Changing a minibinder against an ArsC/Spx/MgsR family protein

The target is an ArsC/Spx/MgsR family protein from Saccharicrinis aurantiacus, possibly a single domain of it.

Target sequence: MKVIFFEKPGCINNTKQKALLAEHNVEVEAKSLLTEQWTKESLRPFFGNLPINKWFNSTAPSIKNGNIKPSDFDEESAIEVMLKEPLLIRRPLMIIDGHRVCGFDHPKVQKLINNIDTSELLVCPQQNNKCD

Starting binder: QSLDIDSFDDDYDQLMKILRQYEEENGDDYEMTADEQLDLLRRLMRENGIDNPDLWEFLLESVDAYSLQSDSIRFRDFLDFMIA

In silico complex, binder last:
Amino acid sequence: MKVIFFEKPGCINNTKQKALLAEHNVEVEAKSLLTEQWTKESLRPFFGNLPINKWFNSTAPSIKNGNIKPSDFDEESAIEVMLKEPLLIRRPLMIIDGHRVCGFDHPKVQKLINNIDTSELLVCPQQNNKCD
Amino acid sequence: QSLDIDSFDDDYDQLMKILRQYEEENGDDYEMTADEQLDLLRRLMRENGIDNPDLWEFLLESVDAYSLQSDSIRFRDFLDFMIA
């Protein structure tokens, strides 16, 4: 199975995430999120129905130093600032089977790494340490 | 081929501790070129017994990506970029 993975080159988490996907026989086509020629139309679909504050990379320097607050943005202004400063974009962005998703915690991503064992899908997720 | 995630993560964590100590001992107020930053990283890895080609390739990518944004690197700004 092949996926597209938009990363920050030199991100420790993205590097570990790609390795984990490869361990589960997922072929990863990595692209730099920082040099991708984003448009409003190409970027917006990745966020789906996520609340706007979940579109942002909270570790970005502009957010950590208080220059940018995700709560100040609506849909259009969030996309506009991300086109100017791609480090603000929550990572990874992925294309899986034609579906554009945001975040490694997305259900479509977690399914690729069997984070919900198929035998346990009917009872509870193992990674949450919650069971009846 | 496949990355040894545990070894990579352990060496990365060790390097980050070394870099934070270097900042404490030497300050963060001066700038370096990308080549000087790479020379520093390579020296610190060697001095601390970190021999990890995957980590080195990762660091090359990090410095290259950061240098697209700046002609010179303040040490603290590079650390912030790595974490971002």

All structures and binding effects here are computed predictions, not experimental findings.

The binder's Phe8, in helix 1, rests on the target's Ile12 and Thr15, while Glu61, in helix 3, grazes the target's Pro9 and Gly10. Do F8L and E61Q together weaken or strengthen the grip? They strengthen it, by prediction, and this candidate becomes the reference. Leu8 touches only Ile12, and Gln61 still grazes the same loop. Binder Asp80 gains target Pro61, while binder Leu3 leaves target Ala19. Neither change can be credited separately here.

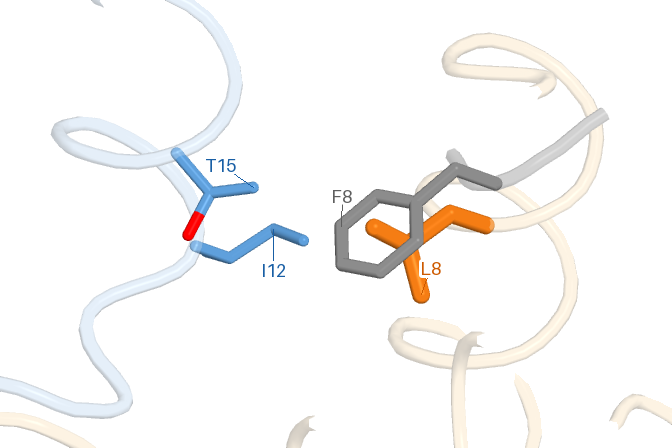
F8L beside the target's Ile12 and Thr15, with the old side chain gray, the new one orange and target residues blue. Dashes in these pictures mark polar contacts in a single prediction; the discussion ignores those that don't recur across predictions.

The binder's Phe58, in helix 3, lies against the target's Gly10, Cys11 and Ile12. How does F58W rate? Most likely harmful to predicted binding. The model cannot place this binder with confidence, so there are no new contacts to read. The larger indole ring may not fit so close to the target's backbone.

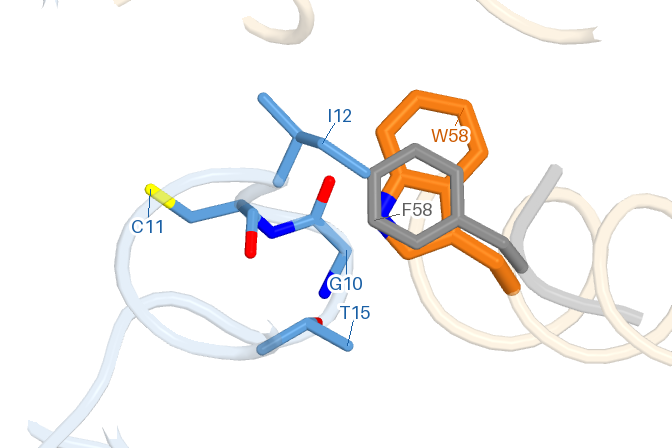
F58W with the target's Gly10, Cys11, Ile12 and Thr15.

How does F58L, replacing that same ring against the target's Gly10, Cys11 and Ile12, affect the bound state? It is greatly stabilised in the model, and this candidate is the new reference. Leu58 keeps Gly10 and Ile12 but gives up Cys11, and binder Leu3 returns to target Ala19. A smaller hydrophobic side chain probably lets the helix settle more comfortably than either aromatic does.

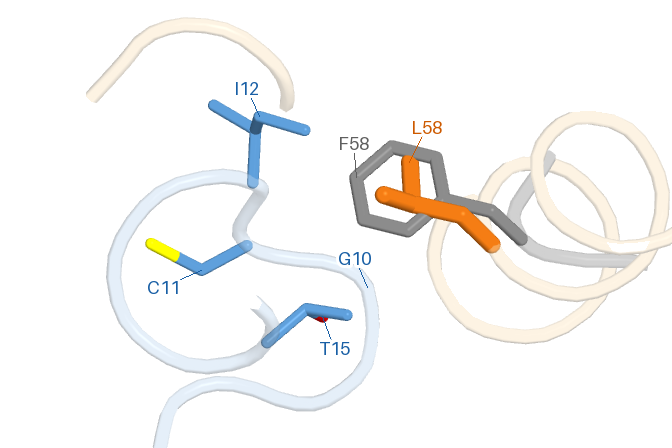
F58L with the target's Gly10, Cys11, Ile12 and Thr15.

The binder's last residue, Ala84, touches the target's Leu87 and hydrogen-bonds through its backbone to the target's Lys8 and Arg91. Does A84S make a better binder? No, it is predicted to be about the same, and is not kept. Ser84 retains all these partners, and binder Leu58 picks up target Thr15. Serine is apparently small enough to leave the terminus in place.

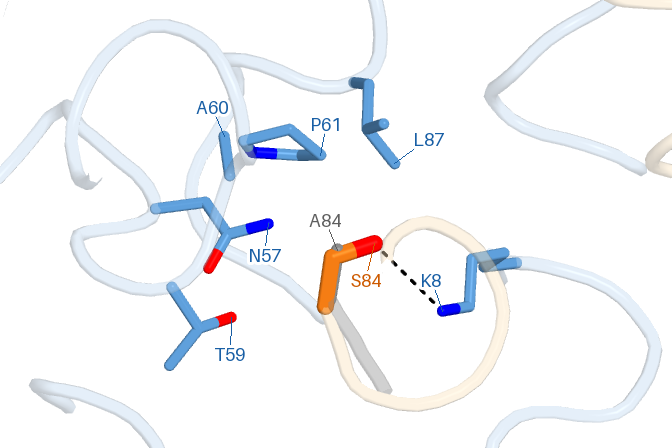
A84S among the target's Lys8, Asn57, Thr59, Ala60, Pro61 and Leu87.

Ala65, in the binder's helix 3, sits on the target's Pro9. Is the binder improved by A65R? It appears not; predicted binding worsens sharply. Arg65 leaves Pro9 for the target's Leu34, and the backbone of binder Ala84 gains a bond to target Thr59. Losing the proline contact and bringing a positive charge beside a hydrophobic residue may both be costly.

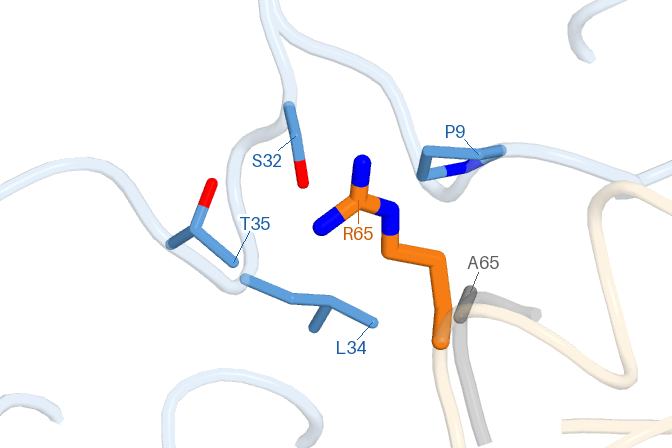
A65R near the target's Pro9, Ser32, Leu34 and Thr35.

In the reference, binder Gln61 lies on target Pro9 and hydrogen-bonds to the Gly10 backbone, while binder Ala84 meets target Lys8, Arg91 and Leu87. Do Q61F and A84G loosen or tighten the hold? They are expected to loosen it. Phe61 keeps Pro9 but cannot make the hydrogen bond. Gly84 bonds to target Asn57, Thr59 and Arg91, leaving Lys8 and Leu87, and binder Asp9 no longer nestles against target Lys16. Either change could be responsible.

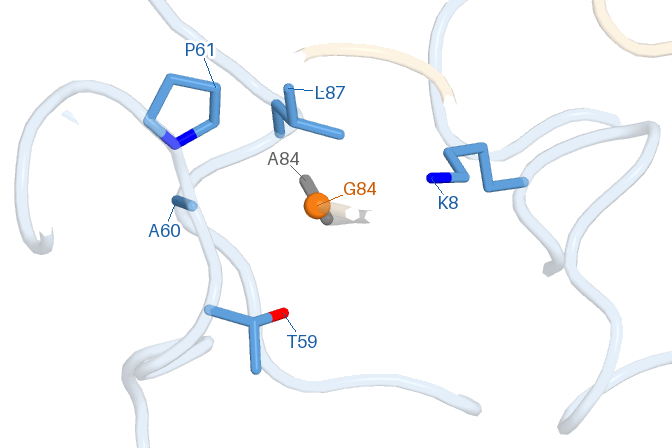
A84G with the target's Lys8, Thr59, Ala60, Pro61 and Leu87.

Binder Leu8 touches target Ile12, and binder Ala65 touches target Pro9. What is the verdict on L8Y with A65I? Most likely very harmful, according to the model. Tyr8 adds target Thr15 and Ile65 adds target Leu34, but binder Ile5 loses target Ala19 and binder Asp9 loses its packing against target Lys16. The added bulk may push helix 1 out of position, though the two changes cannot be separated.

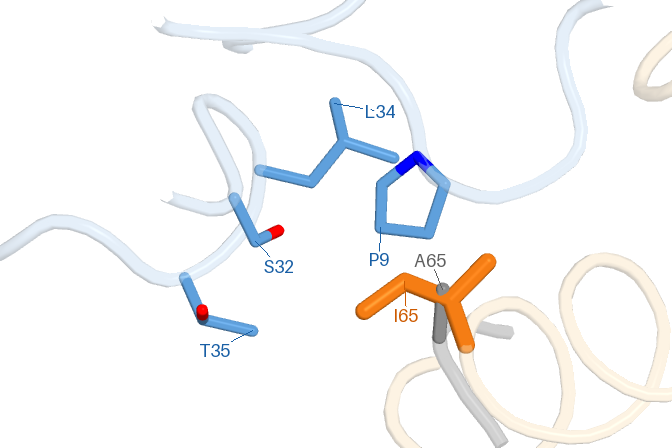
A65I near the target's Pro9, Ser32, Leu34 and Thr35.

What does A84Y do to the bound state, given the binder alanine's contacts with the target's Lys8, Arg91 and Leu87? It is strongly destabilised in the prediction. Tyr84 keeps the backbone bond to Lys8 and leans on target Thr59, but loses Arg91 and Leu87. Binder Met82 also loses its backbone bond to Lys8. The large ring seems to displace the terminus.

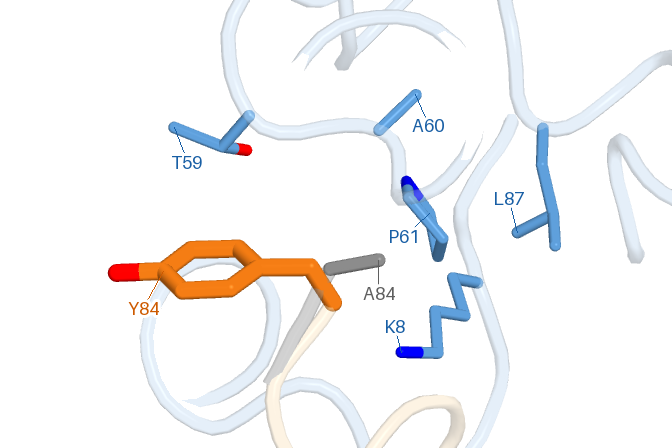
A84Y with the target's Lys8, Thr59, Ala60, Pro61 and Leu87.

In the binder's helix 4, Phe81 and Met82 both bond to the target's Lys8 through their backbones, and the ring lies against the target's Lys8, Leu34 and Leu87. Do F81M and M82R make a better binder? No, a far worse one is predicted. Met81 keeps its backbone bond but trades that packing for target Pro61, and Arg82 finds no lasting partner. Binder Ser62 stops hydrogen-bonding to target Gly10, and binder Leu3 leaves target Ala19. The lost ring and a new positive charge near Lys8 are both plausible causes.

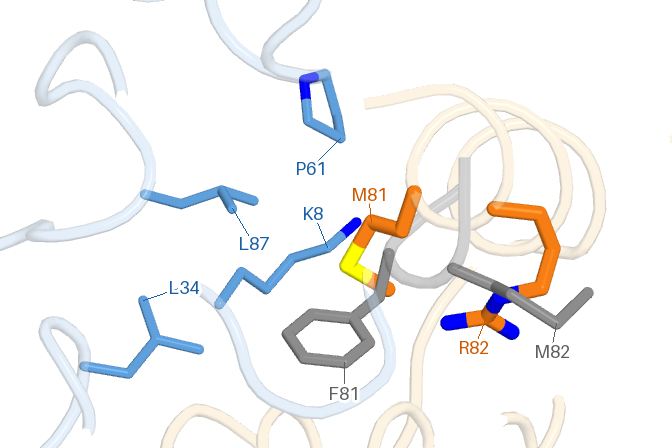
F81M and M82R with the target's Lys8, Leu34, Pro61 and Leu87.

Leu68, in the binder's helix 3, has no consistent contact with the target. Is the binder improved by L68E? It appears not; predicted binding hardly changes, and the reference stays. Glu68 only brushes the target's Thr35, so this position probably lies too far out to matter much.

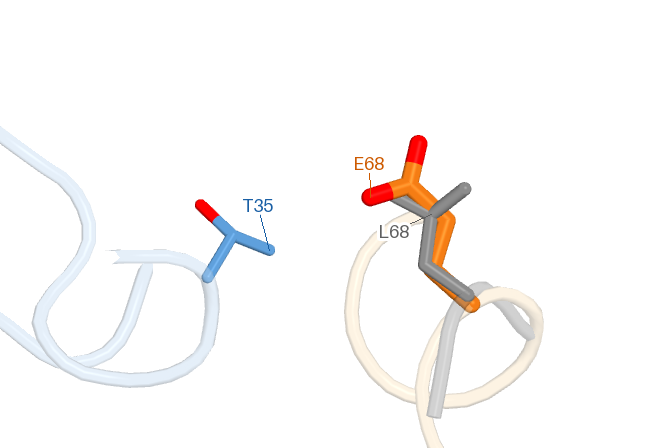
L68E beside the target's Thr35.

Binder Gln61 holds target Pro9 and Gly10, and binder Ala84 holds target Lys8, Arg91 and Leu87. Is the grip weaker or stronger with Q61E and A84E? Weaker, the model predicts. Glu61 keeps the glutamine's contacts. Glu84 forms salt bridges with Lys8 and Arg91, hydrogen-bonds to target Asn57 and Thr59, and touches target Ala60 and Pro61, while binder Leu58 gains target Thr15. However, the Leu87 contact disappears, as does binder Met82's bond to Lys8. The new polar contacts may not repay those losses and the cost of stripping water from a charge.

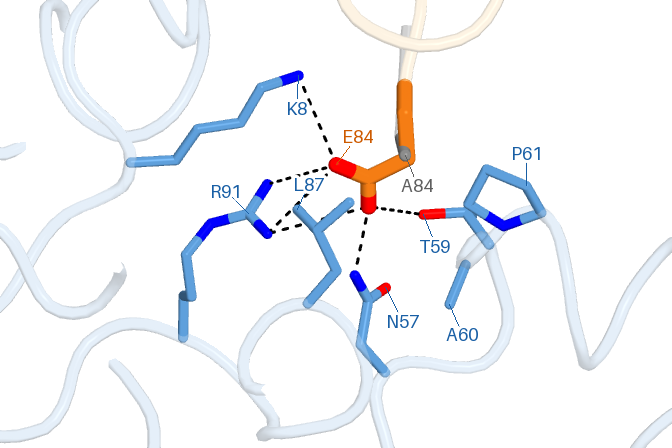
A84E among the target's Lys8, Asn57, Thr59, Ala60, Pro61, Leu87 and Arg91.

Binder Phe81 sits against target Lys8, Leu34 and Leu87, and binder Ala84 meets Lys8, Leu87 and Arg91. How do F81L and A84K rate together? Most likely very harmful to computed binding. No reliable bound arrangement emerges, so contacts offer no explanation. Leucine may underfill the ring's place, or lysine may be repelled by the target's positive charges.

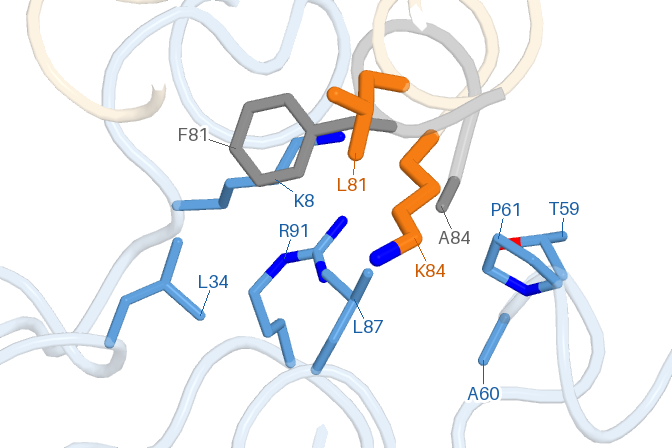
A84K and F81L, laid onto the earlier design's pose, with the target's Lys8, Leu34, Thr59, Ala60, Pro61, Leu87 and Arg91.

Binder Leu58 covers target Gly10 and Ile12, while binder Ala84 meets target Lys8, Arg91 and Leu87. How does the bound state respond to L58E and A84V? It is heavily destabilised in the model, and the binder adopts a different pose. Glu58 touches target Pro9 and bonds to the Gly10 backbone, but comes close to the target's like-charged Glu7. Val84 keeps the backbone bonds and exchanges Leu87 for target Thr59. Putting a charge at a hydrophobic contact is a likely cause, though valine may contribute.

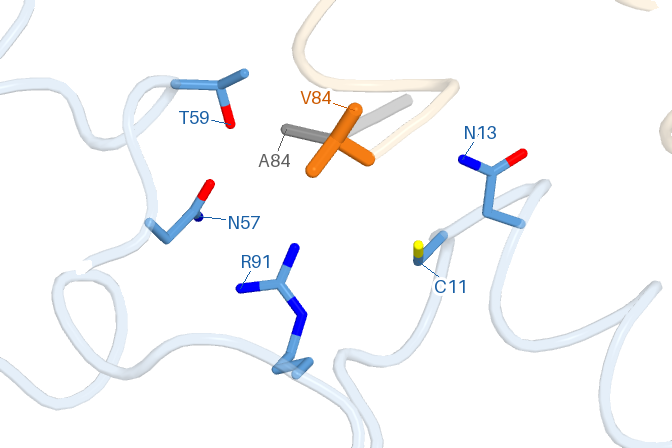
A84V, with the old binder laid onto the new pose, near the target's Cys11, Asn13, Asn57, Thr59 and Arg91.

Asp9, in the binder's helix 1, lies against the target's Lys16 and forms a salt bridge with it. Does D9S make a better binder? No, the prediction is much the same, and the aspartate stays. Ser9 hydrogen-bonds to Lys16, which suggests that a neutral polar partner serves about as well as a charged one.

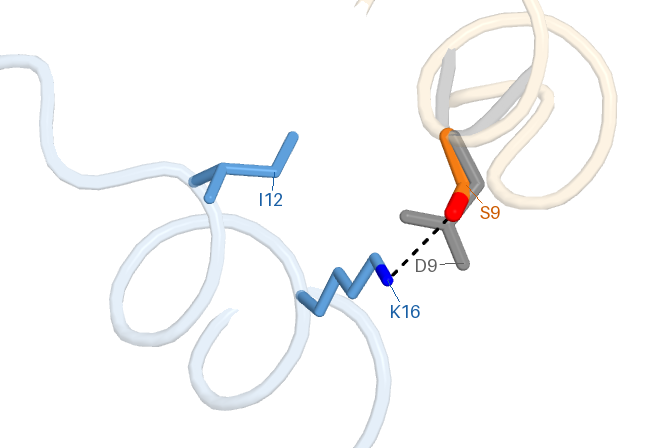
D9S with the target's Ile12 and Lys16.

Is the binder improved by A65Q, which replaces the methyl group resting on the target's Pro9? It appears not; predicted binding is about level, and the change is not adopted. Gln65 keeps Pro9, reaches target Leu34 and hydrogen-bonds to target Ser32, while the backbone of binder Ile83 bonds to target Thr59. Size alone therefore seems not to explain arginine's failure; glutamine is uncharged and stays on the proline.

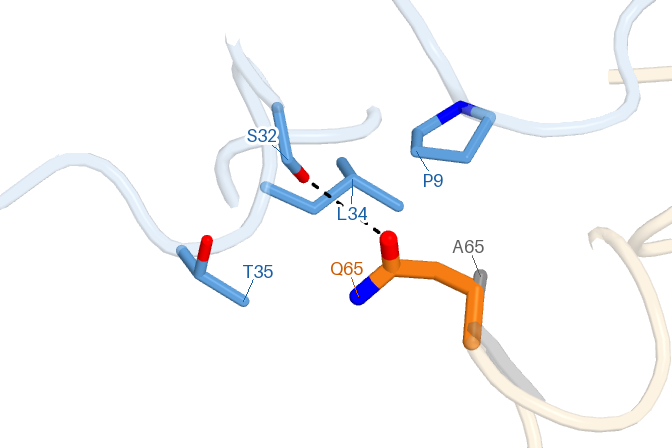
A65Q near the target's Pro9, Ser32, Leu34 and Thr35.

Binder Gln61 touches the target's Pro9 and bonds to its Gly10 backbone. Does Q61E alone weaken or strengthen the grip? Neither; the predicted grip is essentially unchanged, so glutamine stays. Glu61 makes the same contacts. This points to A84E as the harmful partner in their pairing, and hints that F8L supplied the first gain, although that was in a different background.

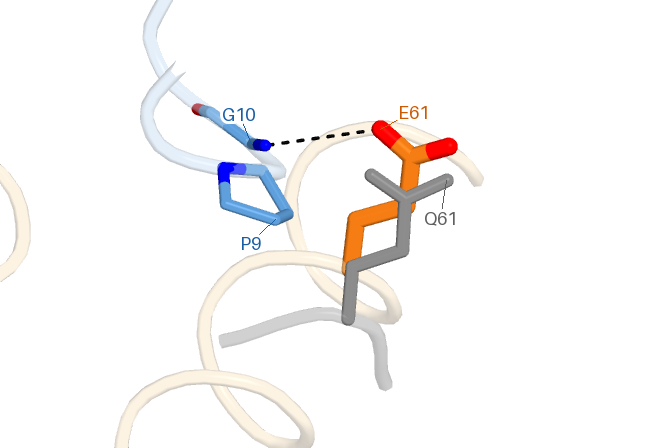
Q61E with the target's Pro9 and Gly10.

The best design carries F8L, E61Q and F58L. It is predicted to bind far better than the starting binder, with a confidently modelled interface.

Final binder: QSLDIDSLDDDYDQLMKILRQYEEENGDDYEMTADEQLDLLRRLMRENGIDNPDLWELLLQSVDAYSLQSDSIRFRDFLDFMIA

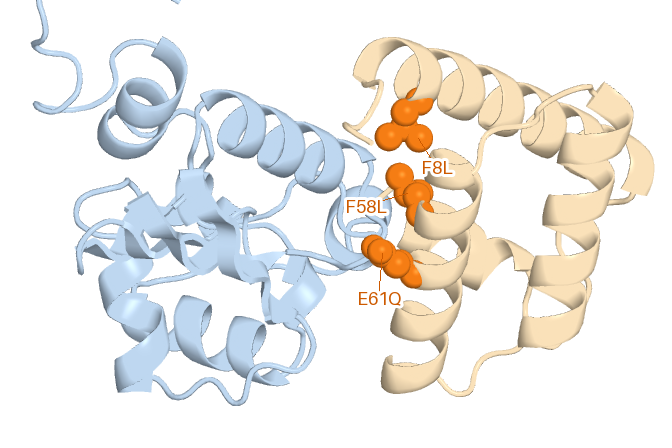
The whole final complex, with the target pale blue, the binder pale orange and side chains that differ from the start as orange spheres.

What does this target want from a binder? The predictions favor moderately sized hydrophobic side chains around its Gly10 and Ile12: leucine at binder position 58, most clearly, and probably at position 8. Binder Tyr12 also covers Ile12, and Leu3 and Ile5 cover target Ala19, though none of these was varied. Target Lys16 accepts aspartate or serine at binder position 9. Along the target's Pro9 and Gly10, glutamine or glutamate suits binder position 61, Ser62 adds a hydrogen bond, and alanine or glutamine suits position 65.

At the binder's far end, the predictions favor keeping Phe81 against target Lys8, Leu34 and Leu87, although it was only replaced alongside other changes. They also favor a small residue, alanine or serine, at binder position 84, preserving the backbone bonds to target Lys8 and Arg91. They disfavor aromatics and probably acids at position 58, arginine at 65, and bulky or charged residues at 84, even where these add contacts.